Tuning a nanobody against a CRM domain protein

The target, a CRM domain-containing protein from Myxococcia (possibly one domain of it): MPLTGKQRRHLRALGHHLEPVVIVGQSGVTEGVIAAVEQALQDHELIKVKINEGPETRQEASARIAEGTGAEQAQLLGRTALYFKKRKEKSKFEKF

The starting nanobody: QVQLQESGGGLVQAGGSLRLSCAVSGSILSEIVFGWYRQAPGKQREFVASIINKGITLYRDSVKGRFTISRDNAKNTVYLQMNSLKPEDTAVYYCNAFELESDDDDDDEEYWGQGTQVTVSS

This is the structural model for those sequences.
């Protein structure tokens, strides 16, 4: 289900001071990047990814990450993107 | 306008407990995300815990299971219960609030308290 505007605002507030846990480098959005983002989402449900470099634009890279992981993008600000994917079980966001 | 005032800090032995309080005054809205952050000398401020209206809580991995954030809307107070304290928890602890009043996310208001010192001796 897509995030509501209120949910996006809550996620942005929660994620405002998070540090990036995955960095997209010169090779862009590789299978390795997708795998790393998937693992981080499983661990934390809400994460930041830094899009430093690569052949894709920020918009292209951020969209490919969302598509490849099934995550919702809550924010794209400068070179960082905030992603959310609720776990099916033991979610911190069960009542979200 | 929201004001935040922390209290409850102090000196405690490793393994001990403290409860921090954050008194919230001003326009209190149900659509506020409260959080606790901390800053040790020479380090950047780091996230500790947050809570939203529906009771959803998030914790920094290193404090999960030891710290509990809660809120009491009737008293307009946010708490951080800190158990099993370690020397690495030594820091100034700050209360934080994000006010979520509009559909325009670029205009969100952020408020900080002045901080309360927590010192954990070994």
């Amino acid at each position: 289900m897509p995030l509501t505007g209120k949910q996006r605002r809550h996620l942005r507030a929660l994620g405002h001071h998070l540090e990036p846990v995955v960095i997209v480098g010169q090779s862009g959005v590789t299978e390795g990047v997708i795998a790393a983002v998937e693992q981080a989402l499983q661990d934390h449900e809400l994460i930041k990814v830094k899009i430093n470099e690569g052949p894709e634009t920020r918009q292209e890279a951020s969209a490919r990450i969302a598509e490849g992981t099934g995550a919702e993008q809550a924010q794209l600000l400068g070179r960082t993107a905030l992603y959310f994917k609720k776990r099916k079980e033991k979610s911190k966001f069960e009542k979200f | 306008q929201v004001q935040l005032q922390e209290s409850g800090g102090g000196l405690v032995q490793a393994g001990g407990s403290l409860r921090l309080s954050c008194a919230v005054s001003g326009s209190i809205l149900s659509e506020i995300v409260f959080g606790w952050y901390r800053q040790a000398p020479g380090k950047q401020r780091e996230f500790v815990a947050s809570i939203i209206n529906k009771g959803i809580t998030l914790y920094r991995d290193s404090v999960k299971g030891r710290f509990t954030i809660s809120r009491d809307n009737a008293k307009n107070t946010v708490y951080l219960q800190m158990n099993s304290l370690k020397p690495e928890d030594t820091a100034v602890y700050y209360c934080n609030a994000f006010e979520l009043e509009s559909d325009d996310d670029d205009d969100d208001e952020e408020y900080w308290g002045q901080g309360t010192q927590v010192t954990v001796s070994s």

The site centered on a target helix carrying R9, H10, R12, A13, L14 and H16, followed by loop residues H17 and L18, with the C-terminal stretch from K92 to F96 nearby. At the start, the nanobody's V33, F98 and L100 lay against the helix, while its I52, I56 and L58 covered target L14, F93 and F96. Binder E31, D103 and D105 formed salt bridges with target K6, R9 and R12, respectively, and binder Y37, E110 and W112 met target H17.

All structures and binding effects described here were computed, and none was measured. Numbering is sequential along each chain, with no antibody scheme applied. Each mutant was built on the baseline, the best design up to that point, and compared with it.

Mutant 1. S102A+E110M was computed to be unfavorable. In CDR3, S102 had only grazed target R9, whereas E110 had hydrogen bonded to target H17. Methionine cannot keep such a bond, a plausible cost, but the mutant had no reliable placement on the target from which to check.

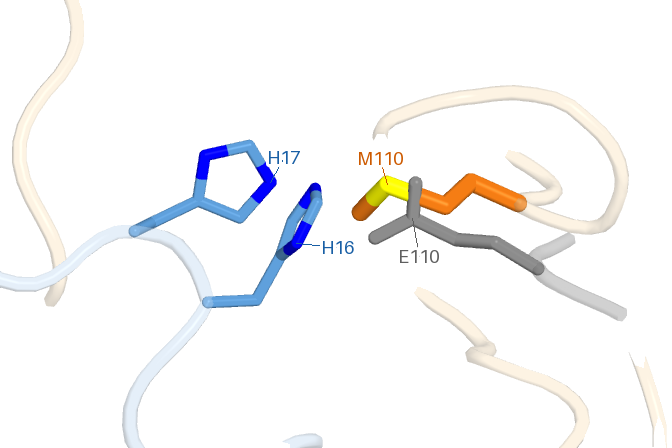
E110M near target H16 and H17, with the old side chain in gray, the new one in orange and target residues in blue. Only one of the repeated predictions is pictured each time, with dashes for its possible hydrogen bonds; a bond that most other predictions lack is treated as absent in the text.

Mutant 2. F98S+D105A was less likely to bind, by the model. F98 had rested on target A13 and H16, and D105 had paired with target R12. No dependable complex emerged. Shortening both CDR3 side chains presumably gave up nonpolar cover and a polar contact at once.

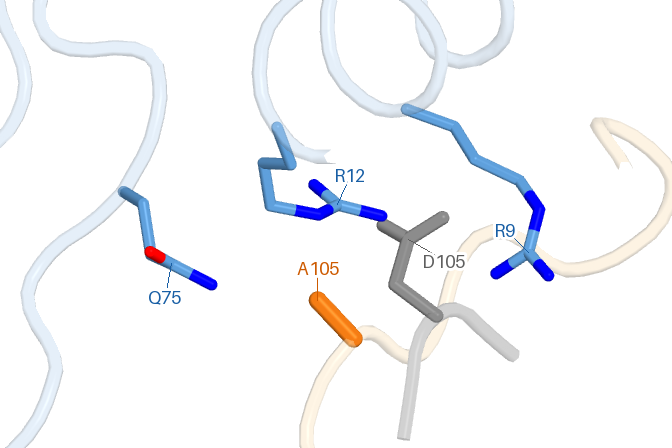
D105A beside target R9, R12 and Q75.

Mutant 3. L100M+S102T came out as unfavorable in the calculation. L100 had sat against target R9, H10 and A13, with S102 at the fringe of R9. Flexible methionine may have fitted the helix less snugly, or branched threonine may have disturbed the loop; the binding geometry was too uncertain to tell.

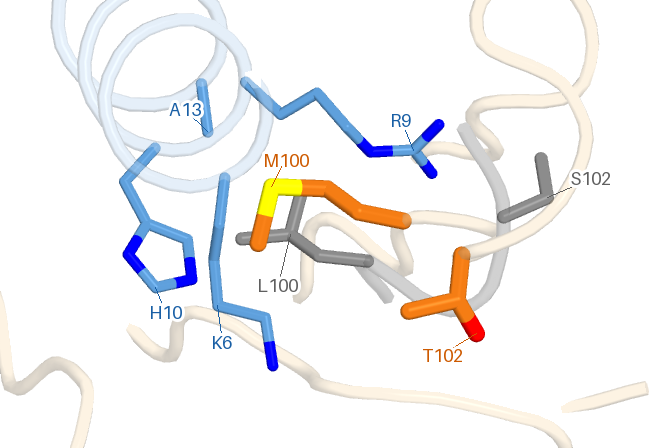
L100M+S102T with target K6, R9, H10 and A13.

Mutant 4. I52G+L58F was computed to be favorable and became the baseline. In CDR2, glycine surrendered most of I52's contact with target L14 and F96. F58 kept leucine's partners, target L14 and F93, and also reached L18 and L46, so the ring appeared to cover more of this nonpolar patch. Binder I56 picked up target L14, while binder Y37 and the T57 backbone gained hydrogen bonds to target H17 and K92, respectively.

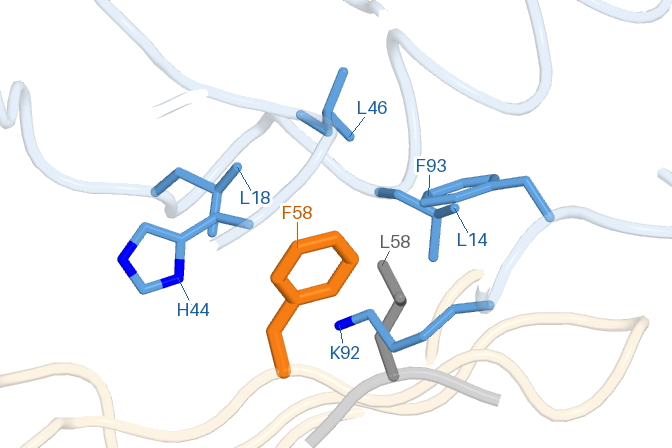
L58F among target L14, L18, H44, L46, K92 and F93.

Mutant 5. N53P+D103P was much less likely to bind, by the model, and could not be placed with confidence. N53 in CDR2 had hardly met target H10, but D103 in CDR3 had held target R9 by a salt bridge and R12 by a backbone hydrogen bond. Proline lacks both the charge and a backbone NH, and it may also have distorted either loop.

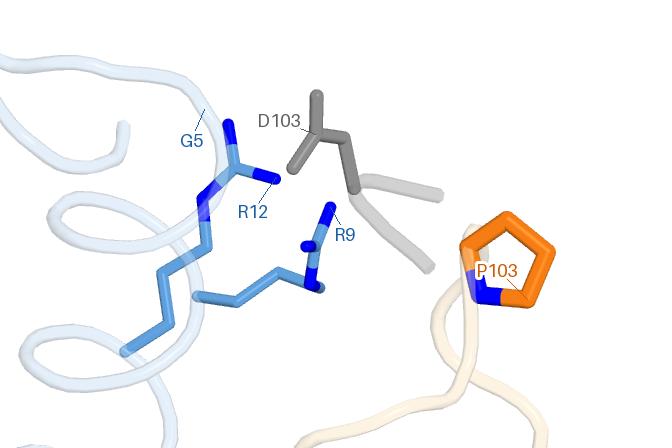
D103P, laid onto the earlier design's pose, with target G5, R9 and R12.

Mutant 6. For L100W+S102D, the computed effect was unfavorable. L100 had lain on target R9, R12 and A13, and S102 had skimmed R9. Aspartate beside arginine sounds attractive, yet no trustworthy arrangement was found. Tryptophan may have been too bulky, although position 102 had now changed in three losing mutants and was equally suspect.

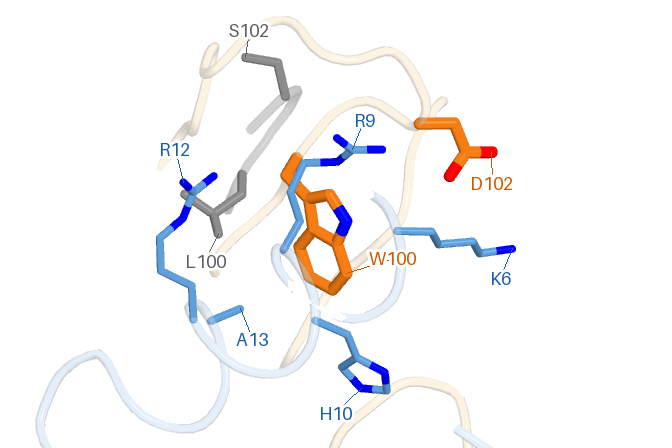
L100W+S102D with target K6, R9, H10, R12 and A13.

Mutant 7. N53D+K54F was more likely to bind, by the model, and was carried forward. D53 turned a glancing contact with target H10 into packing and a backbone hydrogen bond. Position 54 shifted from target H10 and F96 to K95 and F96. A phenyl ring probably suited the lysine's aliphatic stem and the neighboring aromatic better than a positive charge had. In CDR3, S102 gained a backbone hydrogen bond to target R12, and D105 reached target L77.

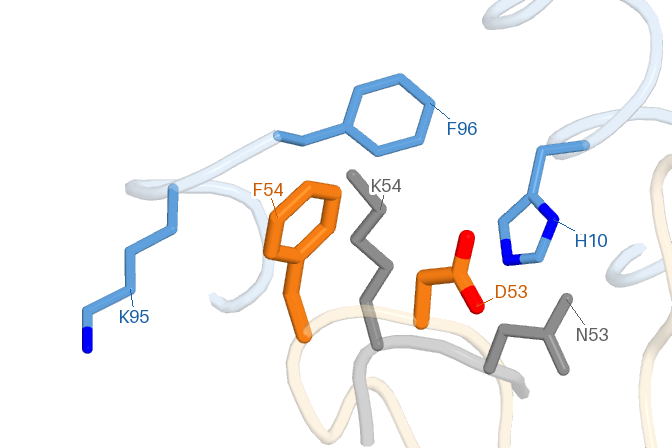
N53D+K54F beside target H10, K95 and F96.

Mutant 8. S50G+I56F+F98Y was computed to be strongly unfavorable. Position 50 remained marginal, and Y98 retained target A13 and H16. F56 kept target L14 but exchanged F93 for H10 and F96. Binder E31 traded its hydrogen bond to target H10 for a salt bridge with R9, and framework F47 left target H17. The larger side chains may have shifted the fit, though these mixed changes did not explain so large a penalty.

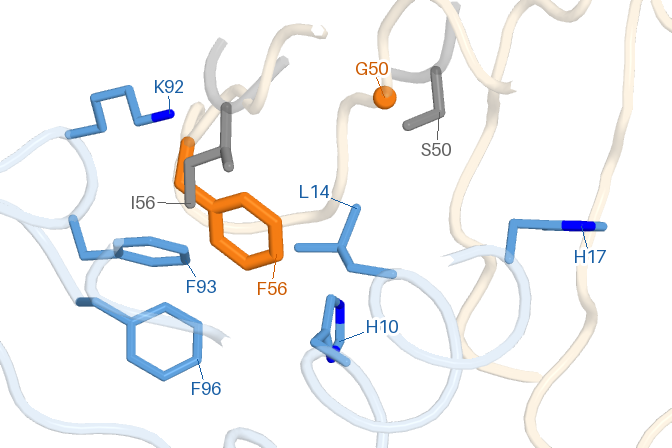
I56F+S50G with target H10, L14, H17, K92, F93 and F96.

Mutant 9. The model rated E31G+L100F+D108Y favorable, making it the next baseline. In CDR1, G31 shed glutamate's packing on target K6, R9 and H10 but bonded to H10 through its backbone. F100 kept leucine's partners, target R9, R12 and A13, perhaps offering the arginines a flat face with less bulk than tryptophan. Position 108 had no stable contact before or after. Binder D105 gained backbone-mediated hydrogen bonds with target Q75 and L76.

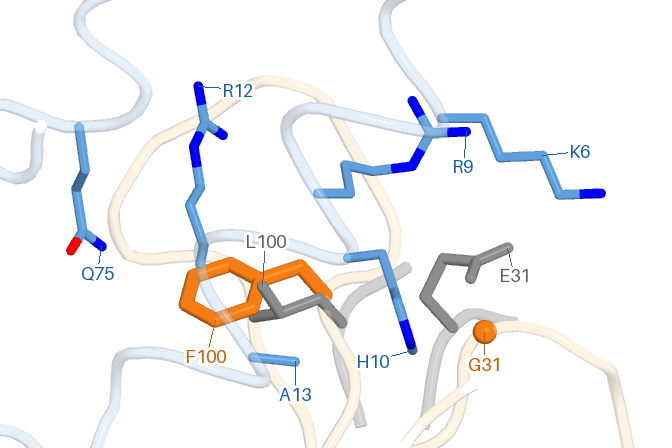
L100F+E31G with target K6, R9, H10, R12, A13 and Q75.

Mutant 10. F58W+D103E was less likely to bind, by the model. F58 had been lying on target L14 and H17; W58 left L14 but touched H17, L18, L46 and F93. E103 kept the backbone bond to target R12 and met G5, but lost the salt bridge to R9, suggesting that reach mattered as well as charge. Binder D104 and D105 also lost bonds to target R12 and Q75, respectively.

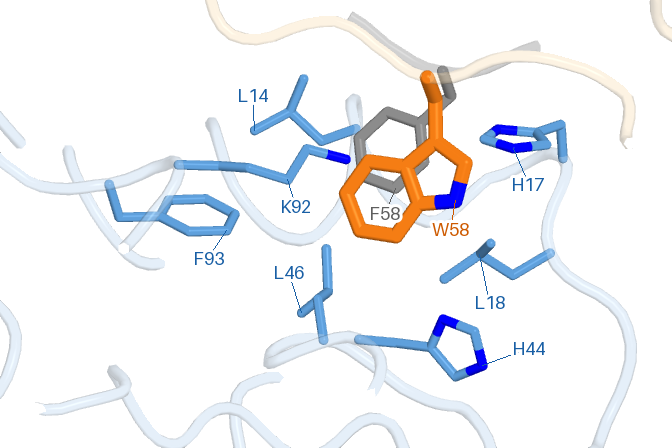
F58W among target L14, H17, L18, H44, L46, K92 and F93.

Mutant 11. D53S+I56K was computed to be very unfavorable, and its position on the target was unresolved. D53 had engaged target H10, and I56 had covered target L14 and F93. Serine offered less to pack against the histidine, while lysine would have brought a charge to a greasy patch near target K92. Either could have been costly.

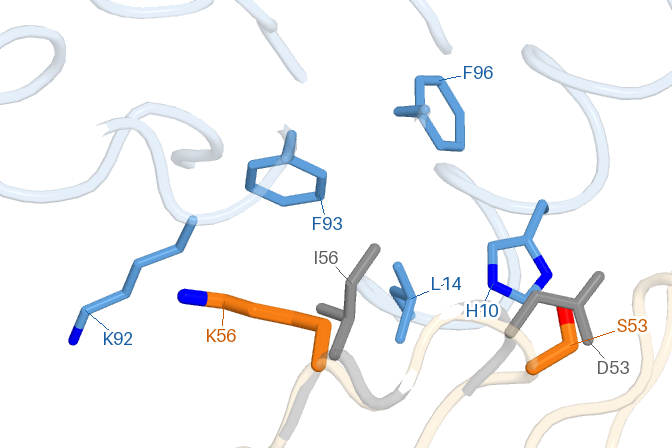
I56K+D53S with target H10, L14, K92, F93 and F96.

Mutant 12. With F54I+D105E, binding was far less likely, by the model. I54 still touched target K95 and F96, though without an aromatic face. E105 kept contact with target Q75 and the L76 backbone, but lost the R12 salt bridge and the backbone bond to Q75. Binder D104 also let go of target R12. The extra methylene may have disrupted this cluster of polar contacts.

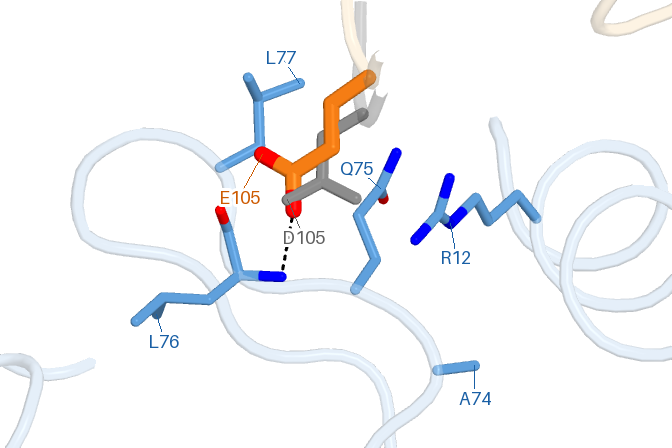
D105E beside target R12, A74, Q75, L76 and L77.

Mutant 13. V33S+F54Y+I56E was strongly unfavorable in the calculation and yielded no credible complex. V33 had covered target A13 and L14, F54 had covered K95 and F96, and I56 had covered L14 and F93. Every replacement added polarity at a packing position, which probably made burial more costly.

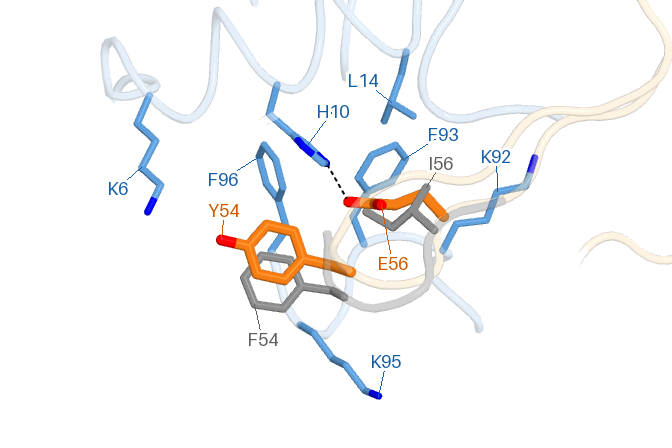
I56E+F54Y with target K6, H10, L14, K92, F93, K95 and F96.

Mutant 14. F34M+F98L was computed to be favorable, and both replacements were kept. Position 34 in CDR1 made no lasting target contact in either form. L98 met target A13 and H16 just as phenylalanine had, while binder D104 lost its backbone bond to target R12. The contacts did not explain the gain; a closer fit at 98 or a change within the nanobody at 34 was possible.

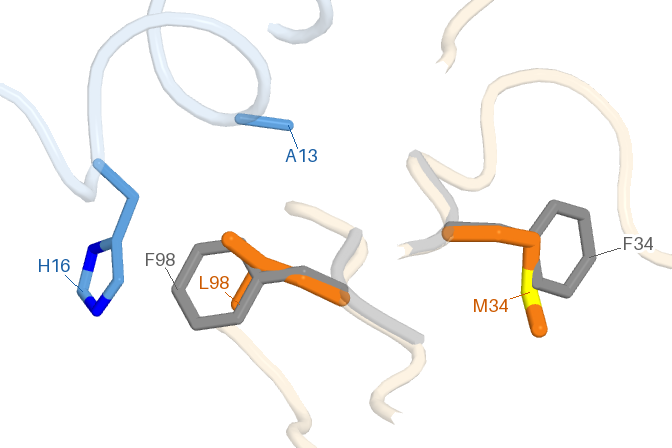
F98L+F34M with target A13 and H16.

Mutant 15. F58D+D105N was more likely to bind, by the model, and took over as the baseline. D58 gave up the ring's contacts with target L14 and L18 but stayed against H17 and added a hydrogen bond to it. N105 only brushed target R12, where aspartate had made a backbone hydrogen bond. A specific polar partner for the histidine may have outweighed the lost packing.

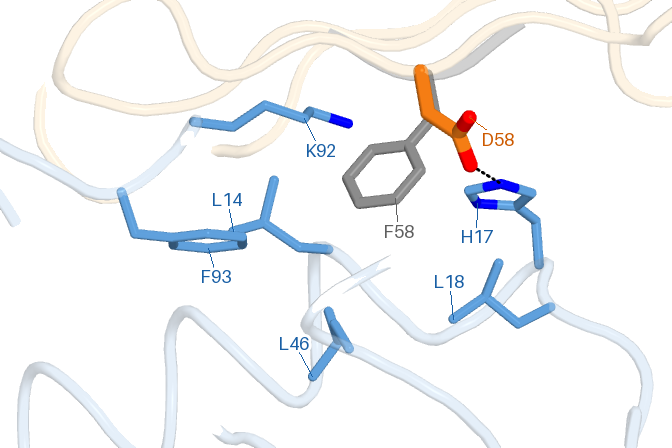
F58D among target L14, H17, L18, L46, K92 and F93.

Mutant 16. D53W+D58L was computed to be highly unfavorable. W53 kept its hold on target H10 and spread onto K6, Q7 and F96, while L58 exchanged H17 for L14. Binder Y37 and E110 gained contact with target H17, but binder F47 lost it, I56 left target L14, and T57 lost its bond to target K92. The added bulk and the missing D58 hydrogen bond may together have unseated CDR2.

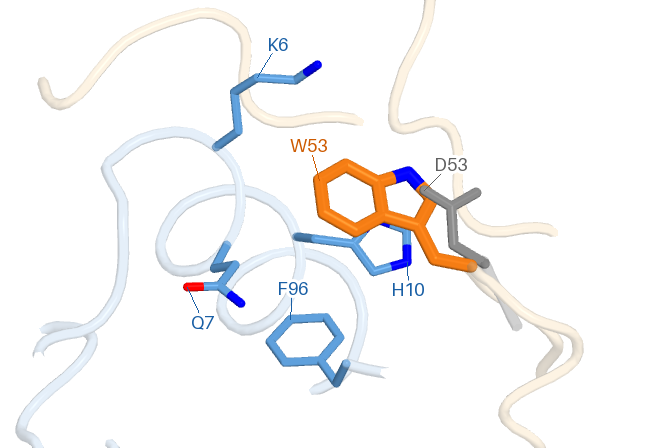
D53W beside target K6, Q7, H10 and F96.

The best design overall was mutant 15, which carried E31G+F34M+I52G+N53D+K54F+L58D+F98L+L100F+D105N+D108Y. It had a confidently modelled interface and was predicted to be far more likely to bind than the starting nanobody.

Its sequence: QVQLQESGGGLVQAGGSLRLSCAVSGSILSGIVMGWYRQAPGKQREFVASIGDFGITDYRDSVKGRFTISRDNAKNTVYLQMNSLKPEDTAVYYCNALEFESDDNDDYEEYWGQGTQVTVSS

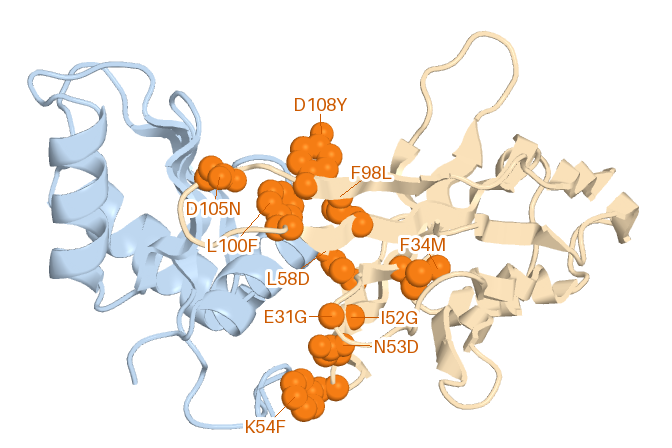
The final complex, with the target in pale blue, the nanobody in pale orange and side chains that differ from the start as orange spheres.

Since replacements always came in groups, the preferences at single positions remained inferences. The predictions favored nonpolar cover of the target's helix and tail: binder V33 on A13 and L14, L98 on A13 and H16, F100 on R9, R12 and A13, F54 on K95 and F96, and I56 on L14, F93 and F96. Binder F47 and Y108 added rings against target H17 and H16, respectively. Around this core they favored short acidic side chains, with binder D53 at target H10, D58 at H17 and D103 at R9, supported by backbone hydrogen bonds from binder T57 to target K92 and from D103 to R12.

The changes to avoid, by the same predictions, were charge or extra bulk at binder position 56, serine or added hydroxyls at packing positions, proline at 53 or 103, glutamate at 103 or 105, and replacement of S102. Tryptophan at 53, 58 or 100 appeared only in losing mutants, even where it touched more of the target, so the model seemed to favor a close fit over sheer size.